# Mutations in a minibinder against small ubiquitin-related modifier

The target is small ubiquitin-related modifier (SUMO) from Mesangiospermae.

Target sequence: MSASGVTQQHEEDKKPNDQSAHINLKVKGQDGNEVFFRIKRSTQLKKLMNAYCDRQSVEMNSIAFLFDGRRLRGDQTPDELEMEDGDEIDAMLHQTGGARTLT

Starting binder sequence: SMTPEELARYVAENARDEAYRQGLGPGFERRLIAFDPRRNAYRYIFFLPSGEVWILDVVAVFFPSDEEPGREELVLVFQLRYSEELSRLN

Modelled complex:
Amino acid sequence: MSASGVTQQHEEDKKPNDQSAHINLKVKGQDGNEVFFRIKRSTQLKKLMNAYCDRQSVEMNSIAFLFDGRRLRGDQTPDELEMEDGDEIDAMLHQTGGARTLT
Amino acid sequence: SMTPEELARYVAENARDEAYRQGLGPGFERRLIAFDPRRNAYRYIFFLPSGEVWILDVVAVFFPSDEEPGREELVLVFQLRYSEELSRLN
């Protein structure tokens, strides 16, 4: 015990960290639609992906999520990717599977 | 776990913060105009000093924590849109 007991760091002083433990992210669709998420930095991004797809009424496997031009995996977290508050994720229709042309 | 009143207060605080993050403040007036308890979905209307009216939908999604087994985590989902119709009436 090297610190004063009354003003020392204790569990209650660390509870106000909830704001610093969370991150606000924007997901932008190809149509320009924007959906915003507040999640913990330790939360797997599959939670965000699932919530986005549910809101858009699309299948999870039909959307590619990109951050900094790289495809995200659902098992990654904001902390692992060093995301910052306000960062943007692009949501793109990942497949063009029924059509041979892009007209 | 959160009571309904605690959730509503948490959502209200975050809805206000989200409006500021999206550039609606300062000086807006906010009003909760709908709540769907089956989906934990909240609809807010924002009246800006400019006369613009914006609608913010917030959904609270609970799921088991991957980091802390046995506990729940909360994801808030926001979608903001300008309401041309309500802005004309305001």

All structures and binding outcomes described here are computed predictions, and none has been tested by experiment.

## Helix 1 beside target Phe36

The first candidate carries Q22V in binder helix 1 and is predicted to bind much more weakly than the starting sequence, which serves as the working design. Both glutamine and valine rest against target Phe36, so the contacts do not explain the loss. Valine's short, β-branched side chain may suit the helix poorly.

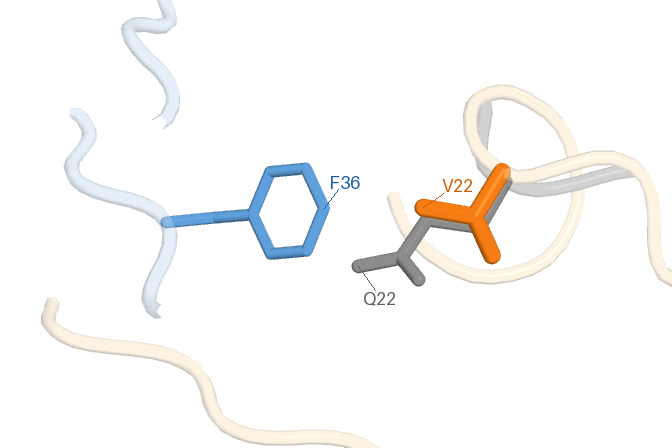
Q22V beside target Phe36, with the old side chain in gray, the new one in orange and the target residue in blue. The close-ups each come from a single predicted structure, whose polar contacts are dashed; some don't hold up in repeat predictions, and the text doesn't count them.

With Q22M at the same site, predicted binding is reduced. Methionine also lies against target Phe36, and binder Tyr10, Glu18 and Glu67 gain polar contacts with target Arg38, Asn24 and Lys40, respectively. These gains leave the decline unexplained, but neither hydrophobic replacement matches glutamine, and Gln22 stays.

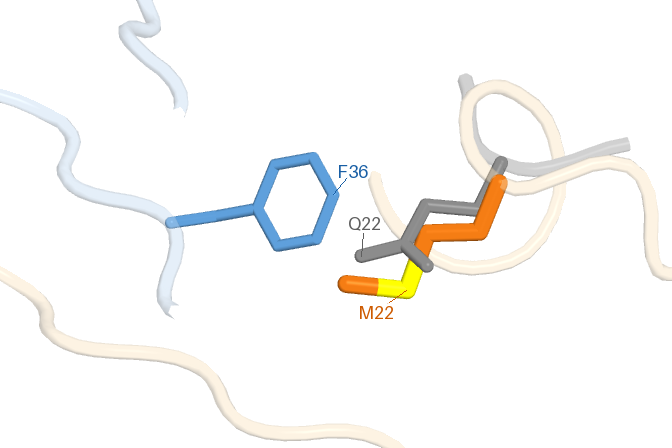
Q22M beside target Phe36.

## Strand 4 along the target's sheet

E73K, in binder strand 4, is predicted to impair binding severely. Glu73 lies against target Lys40, forms a salt bridge with it and hydrogen-bonds to target Thr43. The lysine candidate cannot be placed reliably on the target, so its contacts are unknown. The charge reversal probably turns attraction to Lys40 into repulsion.

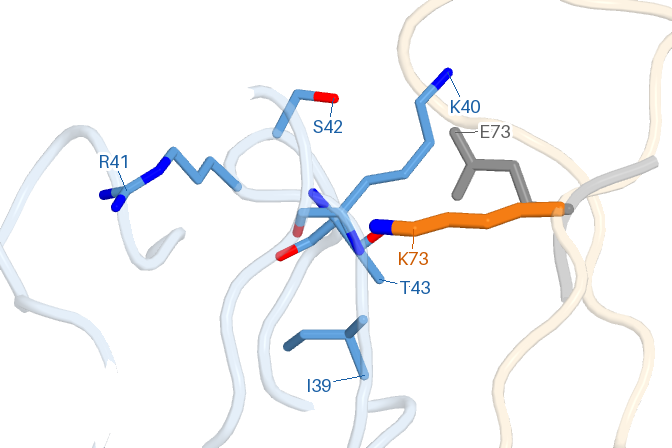
E73K laid onto the earlier design's pose, near target Lys40, Arg41 and Thr43.

Further along the strand, V77W is predicted to be highly damaging. Binder Val77 makes a hydrophobic contact with target Phe37, whereas the tryptophan candidate has no dependable bound arrangement. A space that suits valine is probably too small for an indole ring.

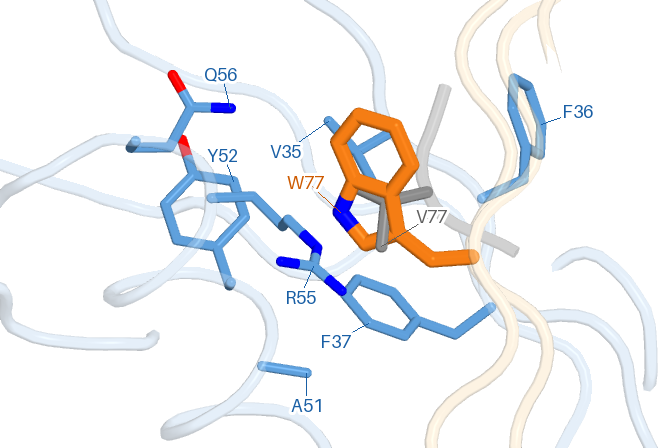
V77W among target residues including Val35, Phe37, Tyr52 and Arg55.

The F78S candidate is predicted to bind worse. Phe78, in binder strand 4, pairs with target Phe36 through a backbone hydrogen bond and also packs against it. Serine keeps the bond but loses the packing, which suggests that strand pairing needs support from the side chain. Nearby, target Arg38 switches its hydrogen bond from binder Asn14 to Tyr10.

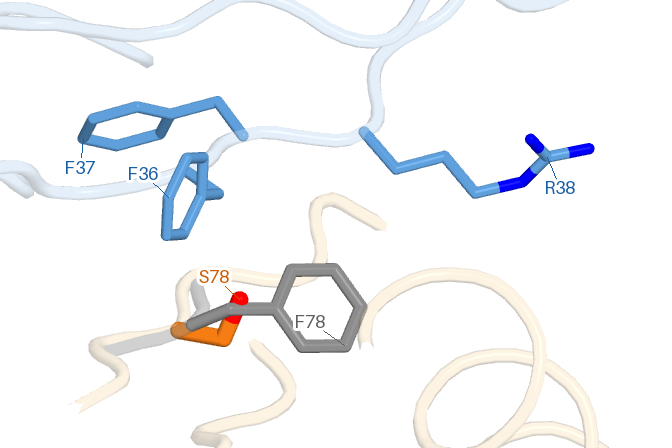
F78S opposite target Phe36, Phe37 and Arg38.

## Helix 1 and strand 4 around target Phe36 to Ile39

Predicted binding is reduced by Y10W in helix 1. Binder Tyr10 only grazes target His22 and Arg38, and tryptophan makes no consistent contact. Such marginal contacts explain little, although tryptophan lacks the hydroxyl that may let tyrosine hydrogen-bond to Arg38 in several other candidates.

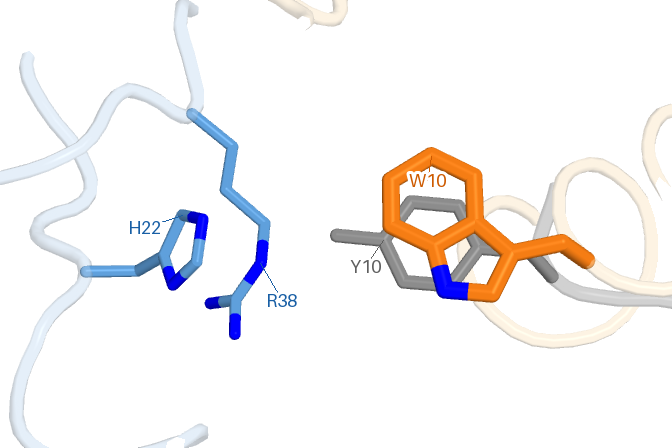
Y10W near target His22 and Arg38.

V75E, in strand 4, is predicted to bind far worse than the working design. Binder Val75 sits against target Ile39, and with glutamate no trustworthy model of the complex emerges. A likely reason is the cost of stripping water from a carboxylate to place it against a hydrophobic side chain. Glutamate also favors strands less than valine does.

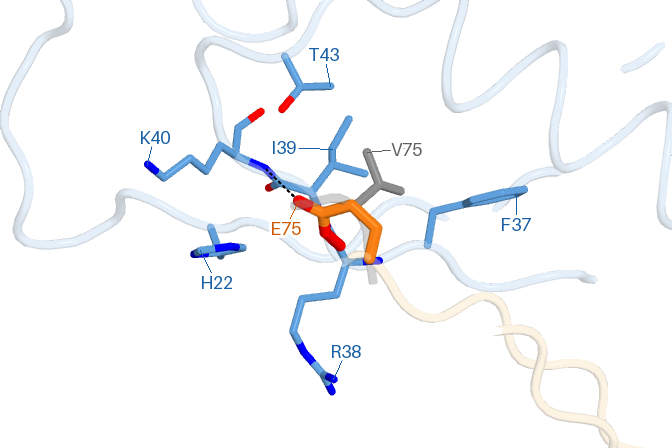
V75E with target Ile39 and neighbors including Phe37, Lys40 and Thr43.

The helix 1 mutation N14D is predicted to impair binding greatly. The hydrogen bond from binder Asn14 to target Arg38 becomes a salt bridge, while binder Arg21 loses its hydrogen bond to target Asn24. These changes do not readily account for so large a drop, and they show that a new charge pair is no guarantee of better predicted binding.

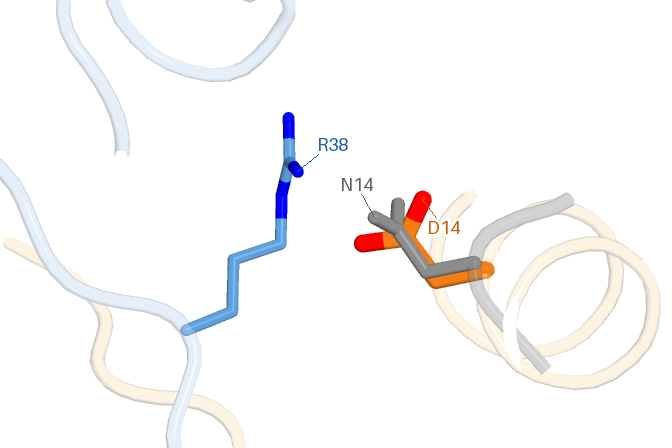
N14D beside target Arg38.

With R21N, also in helix 1, predicted binding is sharply reduced. Binder Arg21 lies along target Asn24 and hydrogen-bonds to it, despite being near the like charge of target Arg38. Asparagine removes that possible repulsion but keeps no stable contact, presumably because it is too short. A new hydrogen bond from binder Tyr10 to Arg38 does not compensate.

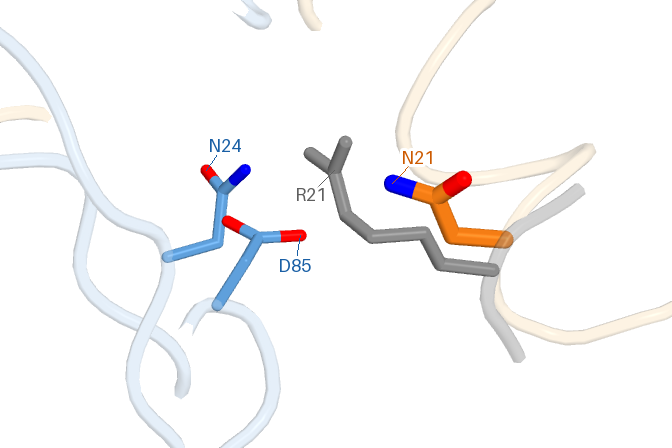
R21N near target Asn24 and Asp85.

F78Y, in strand 4, is predicted to bind more weakly. Tyrosine preserves both the backbone hydrogen bond and the packing with target Phe36. Target Arg38 also gains a hydrogen bond from binder Tyr10 and is no longer close to binder Arg21. The contacts offer no clear cause, though the added hydroxyl may be poorly accommodated.

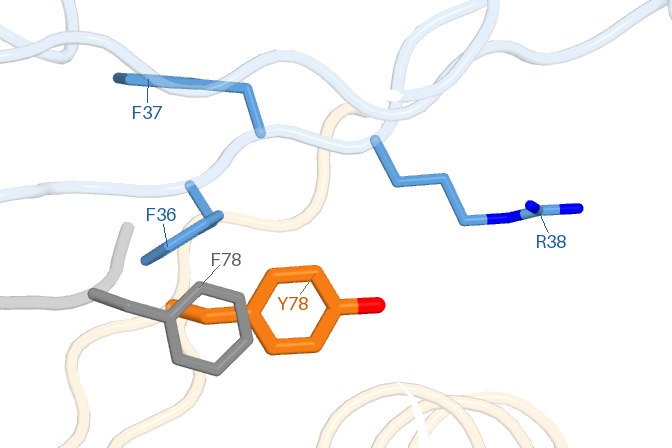
F78Y opposite target Phe36, Phe37 and Arg38.

At the same position, F78A is predicted to be damaging. Like serine, alanine retains the backbone bond to target Phe36 and gives up the packing. New polar contacts from binder Tyr10 to target Arg38 and from binder Glu67 to target Lys40 do not make up the difference. Together, the three replacements suggest a preference for a large, wholly nonpolar side chain.

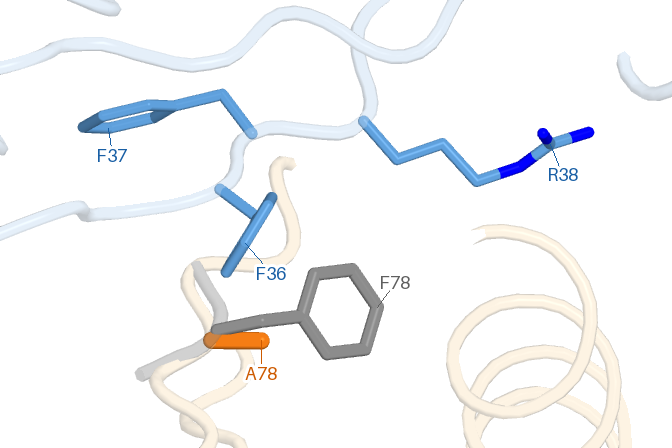
F78A opposite target Phe36, Phe37 and Arg38.

E18H, in helix 1, is predicted to improve binding and enters the working design. Binder Glu18 hardly reaches target Phe36, whereas histidine settles against it. A flat, largely neutral imidazole is plausibly a better neighbor for a phenyl ring than a carboxylate is. Binder Tyr10 also gains its hydrogen bond to target Arg38, but that bond appears in several candidates with reduced predicted binding, so the ring contact is the likelier cause.

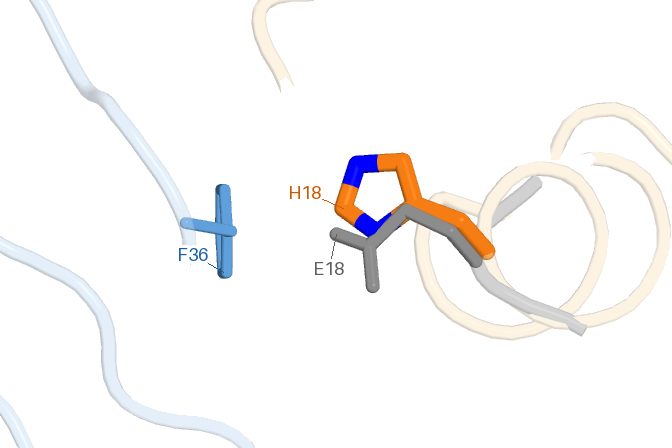
E18H beside target Phe36.

Added to the His18 working design, N14L is predicted to be tolerated, with binding about the same. Leucine replaces the hydrogen bond to target Arg38 with packing against that residue. Meanwhile, binder Arg21 trades its hydrogen bond to target Asn24 for a salt bridge with target Asp85. These exchanges may roughly cancel, and the working design keeps Asn14.

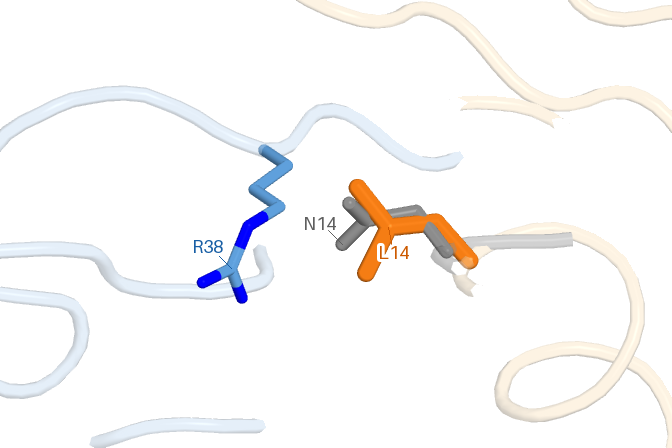
N14L beside target Arg38.

## Charged contacts and the periphery of the interface

The strand 4 candidate Q79E is predicted to bind more tightly, and the mutation is carried forward alongside E18H. Binder Gln79 hydrogen-bonds to target Asn33 and Arg55 and rests against the latter. Glutamate keeps the Asn33 bond and the Arg55 packing, forms a salt bridge with Arg55 and adds contact with target Val35. The benefit probably comes from supplying a complementary charge with almost no change in shape. It arises even though binder Tyr10 loses its hydrogen bond to target Arg38.

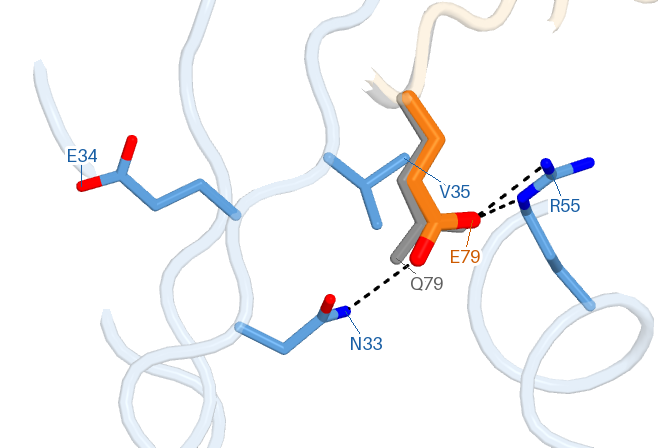
Q79E with the old binder laid onto the new pose, showing target Asn33, Glu34, Val35 and Arg55.

Against this working design, D57P in strand 3 is predicted to impair binding. Binder Asp57 forms its own salt bridge with target Arg55, which proline only brushes, although binder Val77 now packs against that arginine. Both the lost charge pair and proline's tendency to disrupt a strand could contribute, and this candidate cannot separate them.

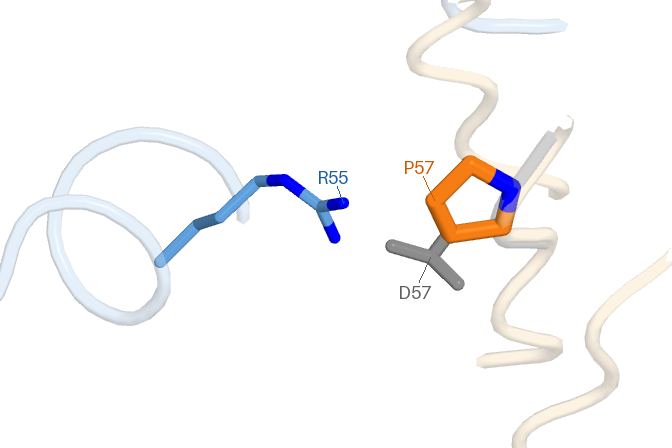
D57P near target Arg55.

When E73K is introduced alongside His18 and Glu79, predicted binding is greatly reduced. Here binder Glu73 contacts target Lys40 and hydrogen-bonds to target Thr43, without the salt bridge seen at the start. Lysine again leaves the binder's placement uncertain. A positive charge next to Lys40 appears unsuitable in either background.

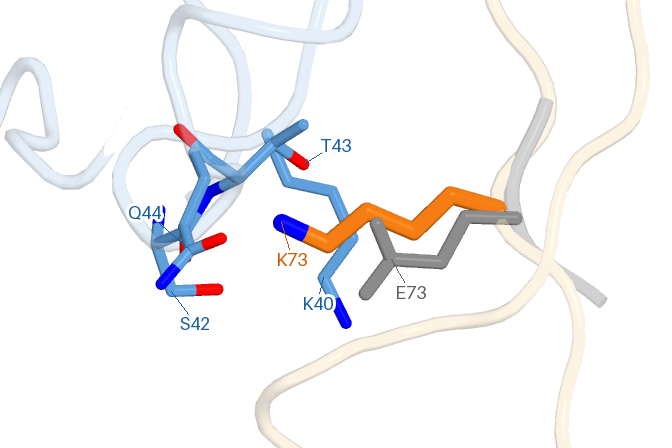
E73K laid onto the earlier design's pose, near target Lys40, Ser42, Thr43 and Gln44.

G27Y, in a binder loop, leaves predicted binding essentially unchanged. Neither glycine nor tyrosine has a lasting contact with the target, so the added ring probably finds nothing to engage. The mutation is not kept.

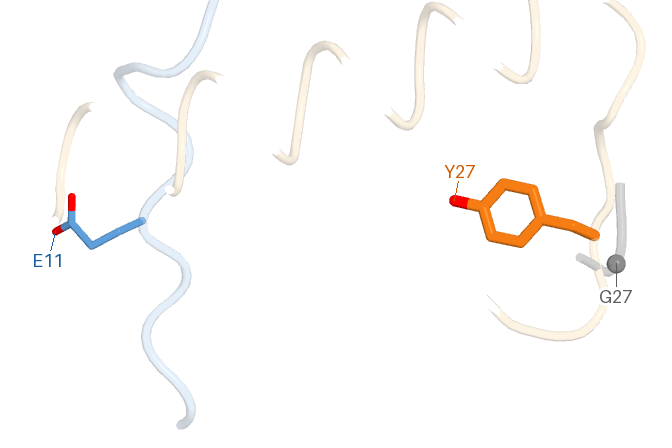
G27Y shown with target Glu11.

## The interface as a whole

The best design overall carries E18H/Q79E. It is predicted to bind far better than the starting design, and its interface is modelled with confidence.

Final binder sequence: SMTPEELARYVAENARDHAYRQGLGPGFERRLIAFDPRRNAYRYIFFLPSGEVWILDVVAVFFPSDEEPGREELVLVFELRYSEELSRLN

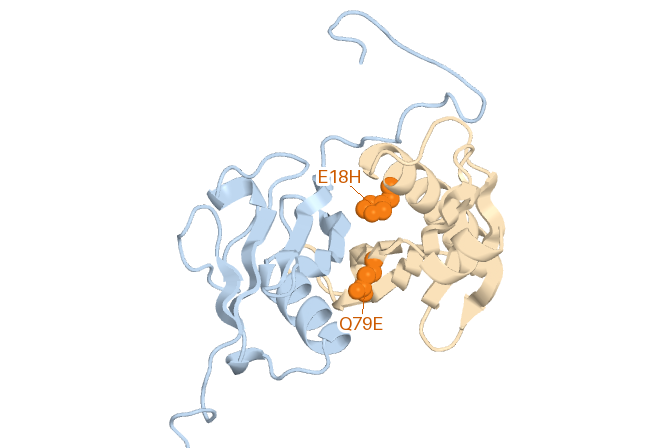
The final complex, with the target in pale blue, the binder in pale orange and the E18H/Q79E side chains as orange spheres.

The predictions favor a binder that pairs a strand with the target's sheet, here through backbone hydrogen bonds from binder Leu76 and Phe78 to target Arg38 and Phe36. That strand does best with compact hydrophobic side chains at positions 75 and 77, against target Ile39 and Phe37, and with phenylalanine at 78. From helix 1, binder His18 and Gln22 add further cover for target Phe36. Arginine is strongly preferred to asparagine at binder position 21, although its contact with target Asn24 is absent from the final model. Position 14 accepts asparagine or leucine.

Around this core, the predictions favor acidic binder residues facing basic target residues: Glu79 and Asp57 at Arg55, and Glu73 beside Lys40. Binder Asp66 likewise pairs with target Lys47, though no candidate tests it.

Besides the shortening of Arg21, the binder changes most strongly disfavored are lysine at 73, glutamate at 75, tryptophan at 77, valine at 22 and aspartate at 14. Proline at 57, methionine at 22, tryptophan at 10 and a small or hydroxyl-bearing residue at 78 are also predicted to weaken binding.